Side-chain swaps in a minibinder against a WGR domain-containing protein

The target is a WGR domain-containing protein from Eubacteriales.

Target sequence: MEKRILISKILLFRDKIERWRICINYISNADFVLGYGFDKDKKMWKVYENNERGLKYEEYFKSEEEALEKLYKKVKFCYRTIK

Starting binder sequence: FRIMIRIVILIIRVARNPKFGISEKKTIRITRFLLKLLRANENSSDVRMFKLQVENVLVDVLEDDDDDDDDNEAKDAAYRLFRRILRNV

This is the structural model for those sequences.
């Protein structure tokens, strides 16, 4: 799936997942963020989740497309758990 | 470690319940991955990180293959139960 199409699909959830923010190609330390970005130290694309109290999950991918596909899955899952 | 086991048992019971419409194939994958995750965390006391790892298993299995069934109320109920288990246990 093309990167622009994936980003567009992800951003349709921006106002639907309560307090969660979606960060596109940006690494944020804020709470309640679902995001992805390039990690310069690992030279890989990171997908991450920052929940309450700073607990963080991260996973690394070789390509931006893989990271975007994972972020899309995480955003869909988040939406379905709060409906 | 006992809390981790309880979380896994509760998740698997929901996934196996036919009323939620989760396929047998996906239920087997969830079970395999969660048991592997328990074994990997045998000596860990970090329940909060374990819960994130369990959630990641669910994300990978349940959203794999781009499930094209978006409007299944039974499936939505299962997702809400998964969240409650991960939040309350």

All structures and binding effects described here are computed predictions, not measurements.

1. Is binding preserved when the binder has threonine in place of Arg48 and leucine in place of Glu63? No, predicted binding falls sharply, and the starting design remains the running best. Both positions lie on the binder's third helix. Arg48 rests against the target's Leu55, while Glu63 touches the target's Lys73 and Phe77 and forms salt bridges with its Lys76 and Arg80. The variant cannot be placed reliably on the target. Losing the salt bridges is a plausible cause, but this round cannot separate the swaps.

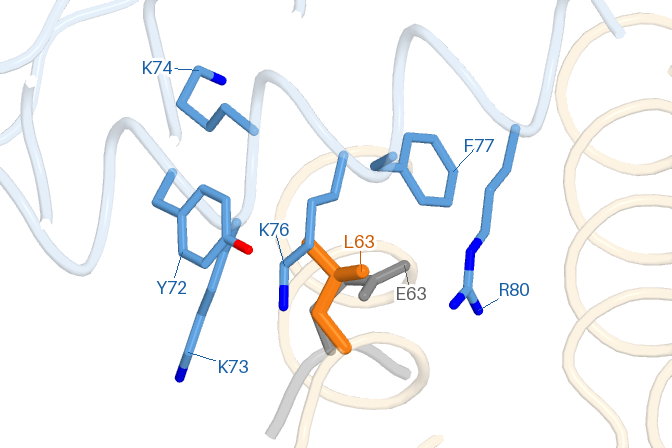
Leucine (orange) in place of Glu63 (gray), overlaid on the earlier pose, with the target's Lys73, Lys76, Phe77 and Arg80 among the residues in blue. Throughout, dashed lines are the polar contacts of just the one model drawn; the text counts only contacts that most of the models share.

2. What is the verdict on glutamine in place of the binder's Asn56 together with histidine in place of Val59? Unfavourable, with far weaker predicted binding. In the third helix, Asn56 hydrogen-bonds to the target's Tyr57 and Lys70, and Val59 nestles against its Lys73, Lys74 and Phe77. No dependable bound arrangement emerges for the variant. Both replacements are larger and may crowd a close fit, though either could be responsible.

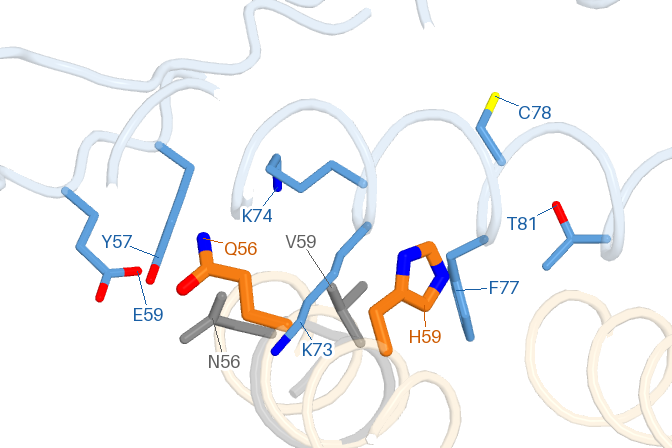
Glutamine in place of Asn56 and histidine in place of Val59, overlaid on the earlier pose near the target's Tyr57, Lys73, Lys74 and Phe77.

3. How would you characterise the effect of methionine in place of the binder's Asn56? Strongly unfavourable: modelled binding suffers badly, and the variant's position on the target is uncertain. Methionine is longer and cannot reproduce the amide's hydrogen bonds to the target's Tyr57 and Lys70. The site appears to prefer a compact polar side chain.

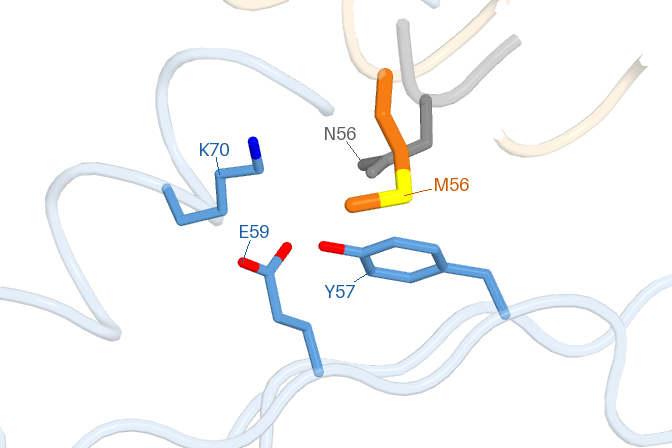
Methionine in place of Asn56, with the target's Tyr57, Glu59 and Lys70.

4. Is binding preserved with aspartate in place of the binder's Glu63? No, it is predicted to be greatly reduced, with no convincing docked structure. Aspartate keeps the negative charge but is one methylene shorter. Glutamate's length probably lets it reach the target's Lys76 and Arg80 while lying against Phe77, so charge alone seems insufficient.

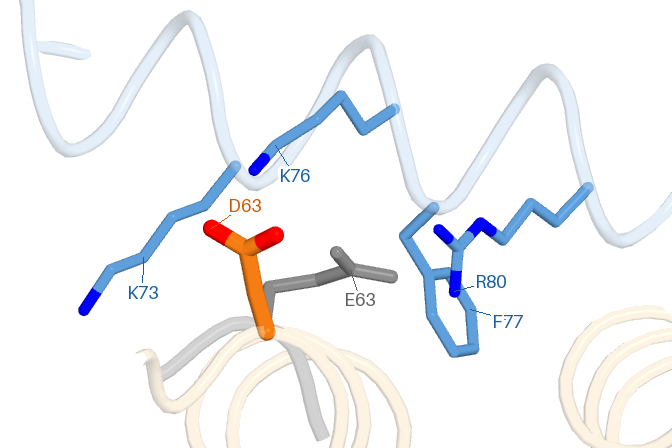
Aspartate in place of Glu63, overlaid on the earlier pose beside the target's Lys73, Lys76, Phe77 and Arg80.

5. What is the verdict on glutamine in place of the binder's Met49? Neutral. Predicted binding is about the same, and the swap is not kept. Met49, in the third helix, only grazes the target's Leu55 and Lys56, and glutamine makes no lasting contact. Elsewhere, the binder's Leu52 gains contact with the target's Lys56 and its Asp66 pairs with the target's Lys9, while its Arg48 approaches the like-charged target Arg53. Methionine seems to contribute little at this edge.

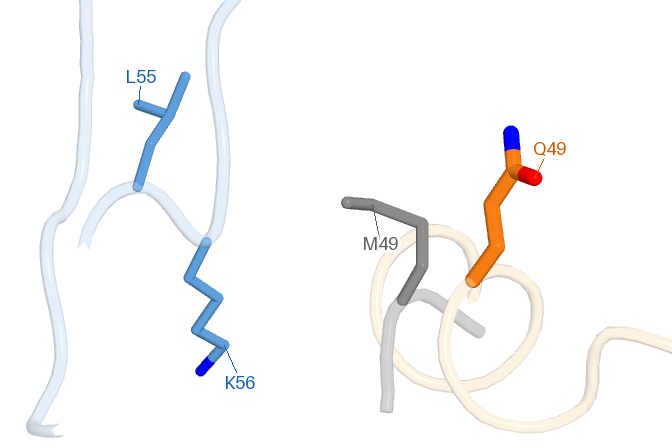
Glutamine in place of Met49, with the target's Leu55 and Lys56.

6. How would you characterise alanine in place of the binder's Val59? Strongly unfavourable: computed binding drops steeply, and the complex is no longer reliably modelled. Valine's branched side chain meets the target's Phe77 ring and its Lys73 and Lys74, whose stems are nonpolar. Alanine probably leaves that space underfilled. Together with round 2, this suggests a site sensitive to size and shape.

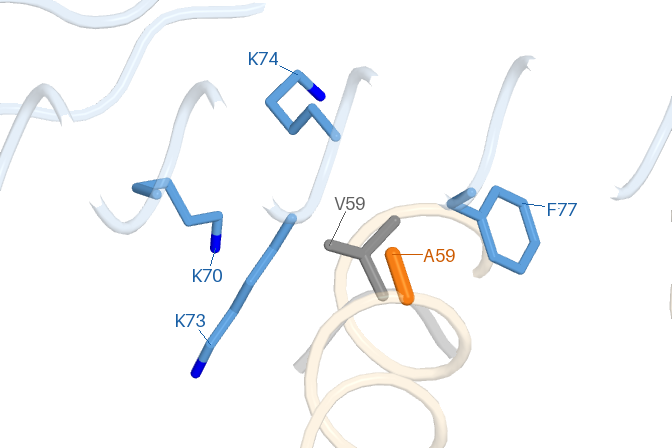
Alanine in place of Val59, overlaid on the earlier pose among the target's Lys70, Lys73, Lys74 and Phe77.

7. Is binding preserved with serine in place of the binder's Arg84? Yes, it is essentially preserved in the prediction, and the running best stays as it is. Neither side chain at this fourth-helix position keeps in contact with the target, which probably explains why removing a charge matters so little.

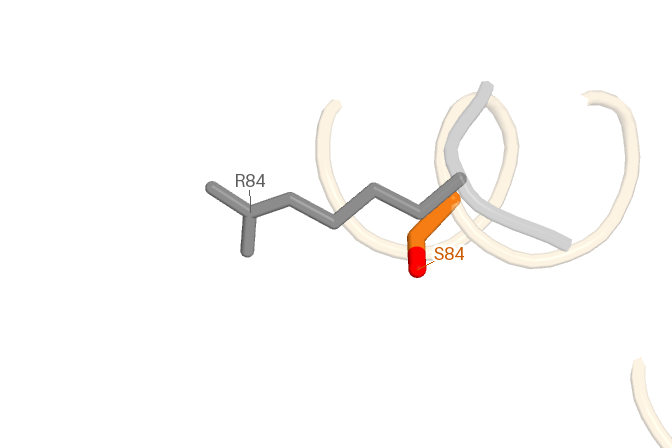
Serine in place of Arg84, with no target residue close enough to draw.

8. What is the verdict on lysine in place of the binder's Glu55 together with glutamate in place of Asp71? Favourable: predicted binding improves, and both swaps enter the running best. Glu55, in the third helix, sits close to the target's Glu49, an acid facing an acid. Lysine forms a salt bridge there and retains the contact with the target's Phe77. The binder's loop position 71 has no stable target contact before or after. Turning repulsion into attraction is the likelier explanation, although neither swap is tested alone.

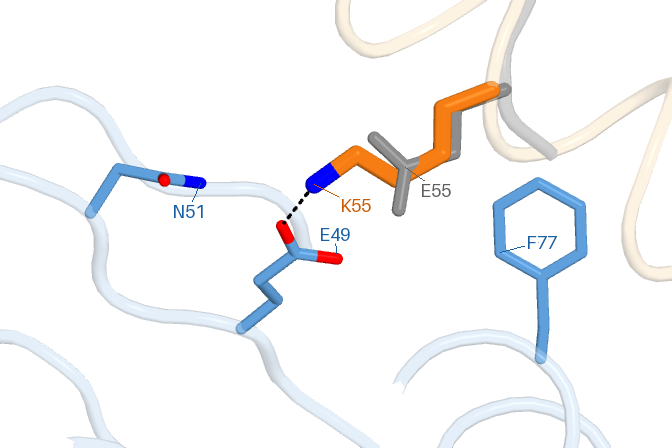
Lysine in place of Glu55, with the target's Glu49, Asn51 and Phe77.

9. How would you characterise leucine in place of the binder's Glu63, now without a swap at position 48? Strongly unfavourable: expected binding is far below that of the running best, and no trustworthy complex results. Glutamate lies against the target's Lys73, Lys76, Phe77 and Arg80, forming salt bridges with Lys76 and Arg80 that leucine cannot make. With round 4, this suggests that both charge and reach matter. Leucine alone might also account for round 1, leaving the effect of threonine at binder position 48 unknown.

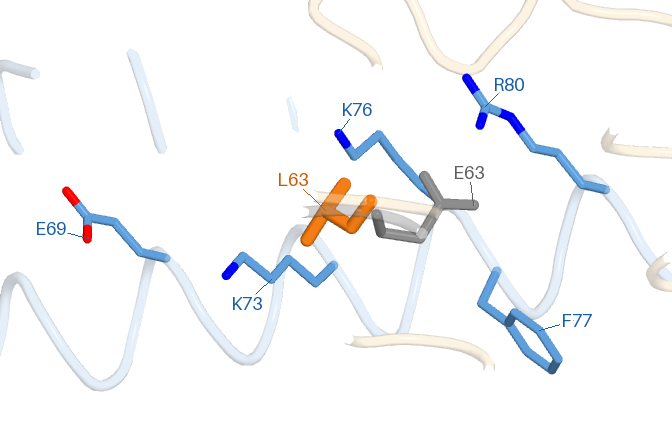
Leucine in place of Glu63, overlaid on the earlier pose near the target's Lys73, Lys76, Phe77 and Arg80.

10. Is binding preserved when the binder has arginine in place of Glu42 and methionine in place of Leu52? Yes, modelled binding is essentially unchanged, and neither swap is carried forward. Loop position 42 does not engage the target with either residue. In the third helix, methionine keeps leucine's contacts with the target's Leu55 and Tyr57 and also reaches its Glu49. This patch seems to accept another nonpolar side chain of similar size.

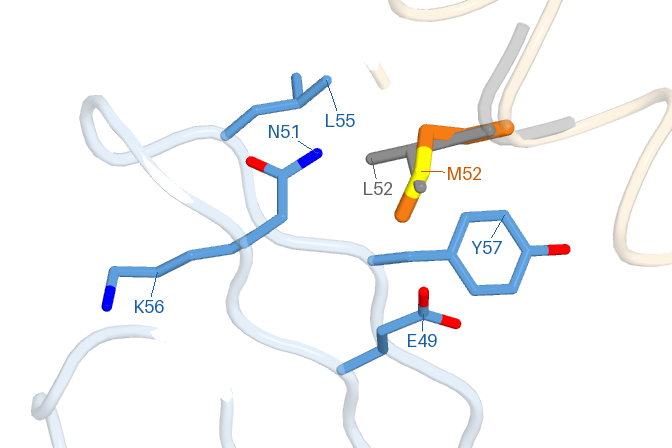
Methionine in place of Leu52, with the target's Glu49, Leu55 and Tyr57.

11. What is the verdict on isoleucine in place of the binder's Tyr79? Unfavourable, with weaker predicted binding. From the fourth helix, both side chains touch the target's Phe77, Arg80 and Thr81. The binder's Lys75 gains contact with the target's Arg80 and its Asp76 forms a salt bridge with that arginine, while its Asp60 nears the like-charged target Glu59. The contacts do not clearly explain the loss, though a flat aromatic ring may cover this surface better than a branched chain.

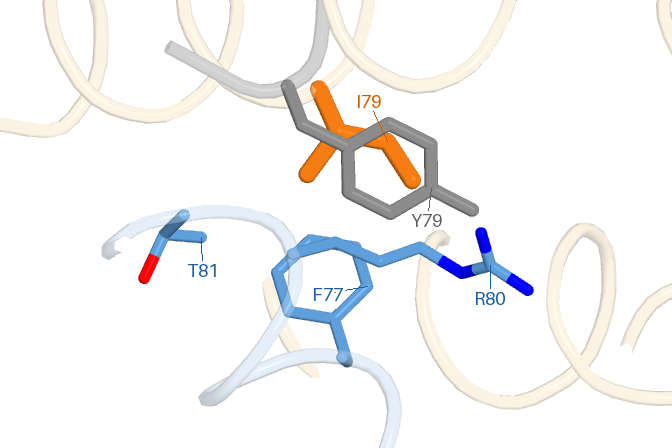
Isoleucine in place of Tyr79, with the target's Phe77, Arg80 and Thr81.

12. How would you characterise glutamine in place of Met49 in the binder that now carries Lys55 and Glu71? Favourable: predicted binding improves, and this becomes the running best. Where methionine merely brushes the target's Leu55 and Lys56, glutamine settles against Leu55. The binder's Leu52 adds contact with the target's Lys56, and its Asn56 exchanges hydrogen bonds to the target's Tyr57 and Lys70 for one to Lys74. The binder's Arg48 again nears the target's Arg53. A small shift in seating may explain the gain. Since the same swap is neutral in round 5, its benefit appears to depend on the surrounding sequence.

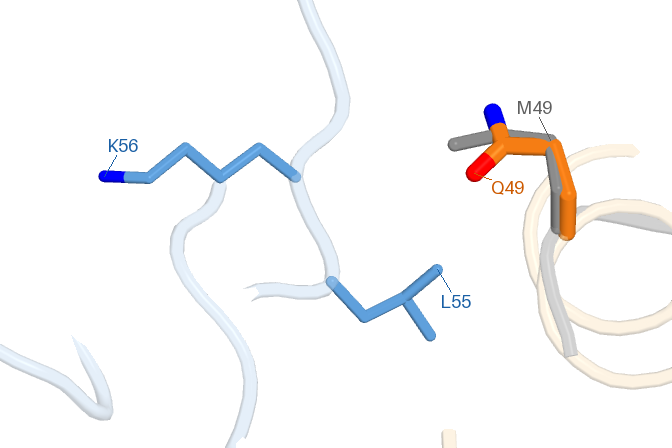
Glutamine in place of Met49, beside the target's Leu55 and Lys56.

13. Is binding preserved when the binder has glutamate in place of Leu52 and tryptophan in place of Tyr79? No, computed binding is much weaker, with no well-defined placement. Leu52 lies against the target's Leu55, Lys56 and Tyr57, so glutamate would bring charge to a largely nonpolar contact near the target's Glu49. Tryptophan may be too bulky where tyrosine meets the target's Phe77, Arg80 and Thr81. Either swap, or both, could do the damage.

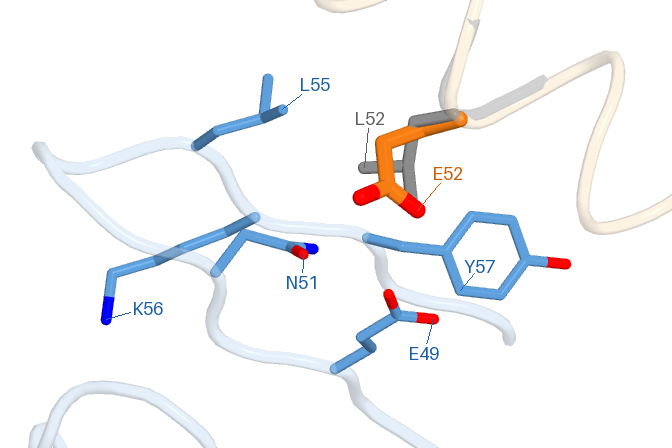
Glutamate in place of Leu52, overlaid on the earlier pose near the target's Glu49, Leu55, Lys56 and Tyr57.

14. What is the verdict on methionine in place of the binder's Lys55 together with glutamine in place of Asn56? Unfavourable, with a large predicted loss and no reliable bound structure. Methionine cannot keep the salt bridge to the target's Glu49. Glutamine lengthens a side chain that touches the target's Tyr57 and hydrogen-bonds to its Lys74. Rounds 2 and 3 also cast suspicion on longer residues at binder position 56, but glutamine is never tested there alone.

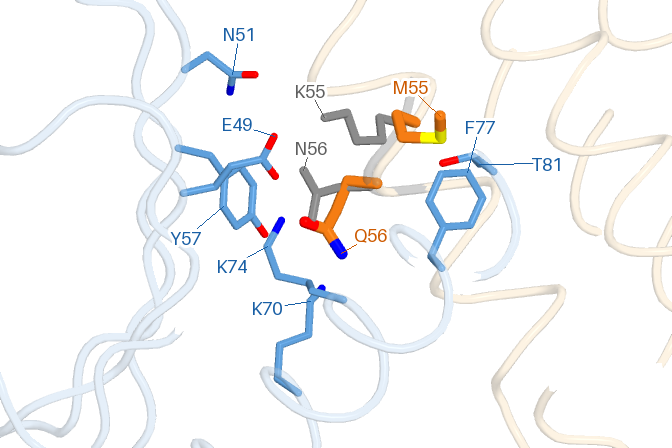
Methionine in place of Lys55 and glutamine in place of Asn56, overlaid on the earlier pose with the target's Glu49, Tyr57, Lys74 and Phe77.

15. How would you characterise arginine in place of the binder's Ile3? Unfavourable: modelled binding suffers. Neither residue at this first-helix position holds a contact with the target. Elsewhere, the binder's Asp66 loses a salt bridge to the target's Lys76, and its Asp76 comes to rest against the target's Lys83. The effect is presumably indirect, perhaps through the binder's own fold, and the contacts do not settle it.

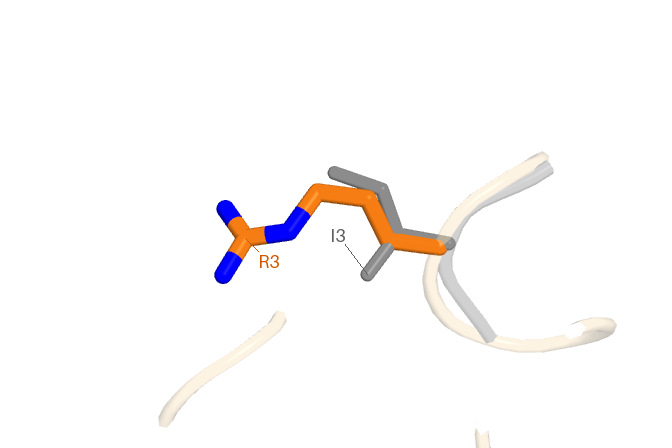
Arginine in place of Ile3, with no target residue near enough to show.

16. Is binding preserved when the binder has threonine in place of Asp64 and arginine in place of Tyr79? No, it is predicted to fall steeply, and the variant finds no convincing seat. Asp64, in the loop after the third helix, forms a salt bridge with the target's Lys73 that threonine cannot make. Arginine would replace the ring lying against the target's Phe77 and Thr81 and bring positive charge near its Arg80. Both explanations are plausible, and this round cannot choose between them.

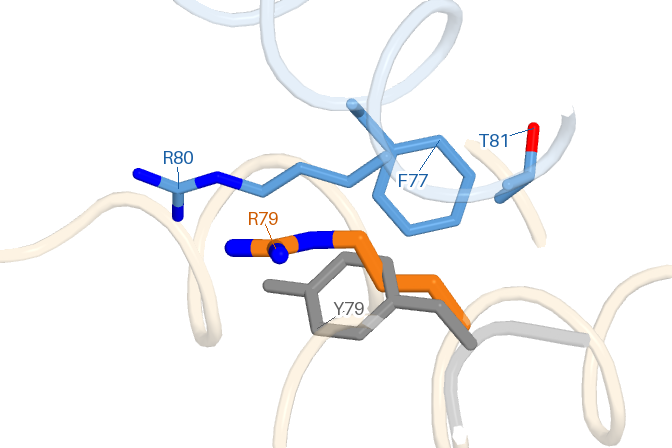
Arginine in place of Tyr79, overlaid on the earlier pose beside the target's Phe77, Arg80 and Thr81.

17. What is the verdict on threonine in place of the binder's Asn72? Neutral. Expected binding is about the same, and the swap is not kept. This loop position has no persistent target contact in either form. The binder's Glu63 loses its salt bridge to the target's Lys76 and its close fit against Arg80, while the binder's Asp76 gains contact with the target's Lys83. Glutamate can evidently give up part of its network at little predicted cost.

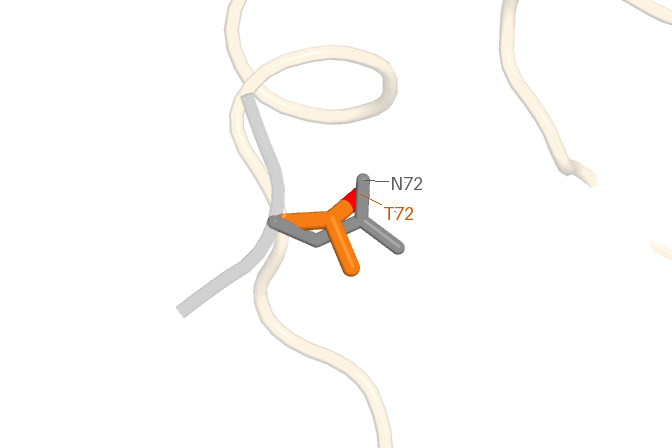
Threonine in place of Asn72, with no target residue within drawing range.

The best design overall comes from round 12. It carries glutamine in place of Met49, lysine in place of Glu55 and glutamate in place of Asp71. It is predicted to bind far better than the starting design, and its interface is modelled with confidence.

Final binder sequence: FRIMIRIVILIIRVARNPKFGISEKKTIRITRFLLKLLRANENSSDVRQFKLQVKNVLVDVLEDDDDDDDENEAKDAAYRLFRRILRNV

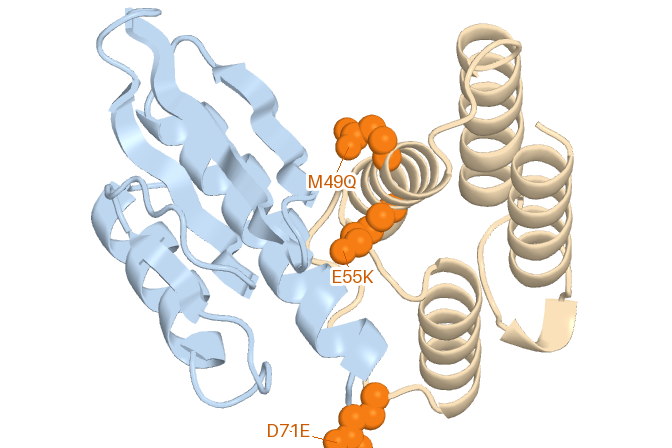
The whole final complex, with the target pale blue, the binder pale orange and the side chains that differ from the start as orange spheres.

The predictions favour a binder that surrounds the target's Phe77 and complements the nearby charges. The binder's third helix supplies Leu58, a closely fitting Val59 and a full-length acid, Glu63, which reaches the target's Lys76 and Arg80. The fourth helix adds the ring of Tyr79. The binder's Asp60, Asp64, Asp66 and Asp76 pair with the target's Lys70, Lys73, Lys76 and Lys83, respectively, though none is swapped alone.

Along the target's strands, the predictions favour lysine at binder position 55 opposite the target's Glu49, leucine or methionine at 52 against its Leu55 and Tyr57, and a compact asparagine at 56. Glutamine at binder position 49 helps only in the design carrying Lys55 and Glu71.

In the binder, the predictions argue against shrinking Val59, shortening or neutralising Glu63, and putting methionine at 56, isoleucine at 79 or arginine at 3, even though that last position is away from the target. An acid at 52 or 55, glutamine at 56, histidine at 59, and tryptophan or arginine at 79 also look risky, on the less certain evidence of paired swaps.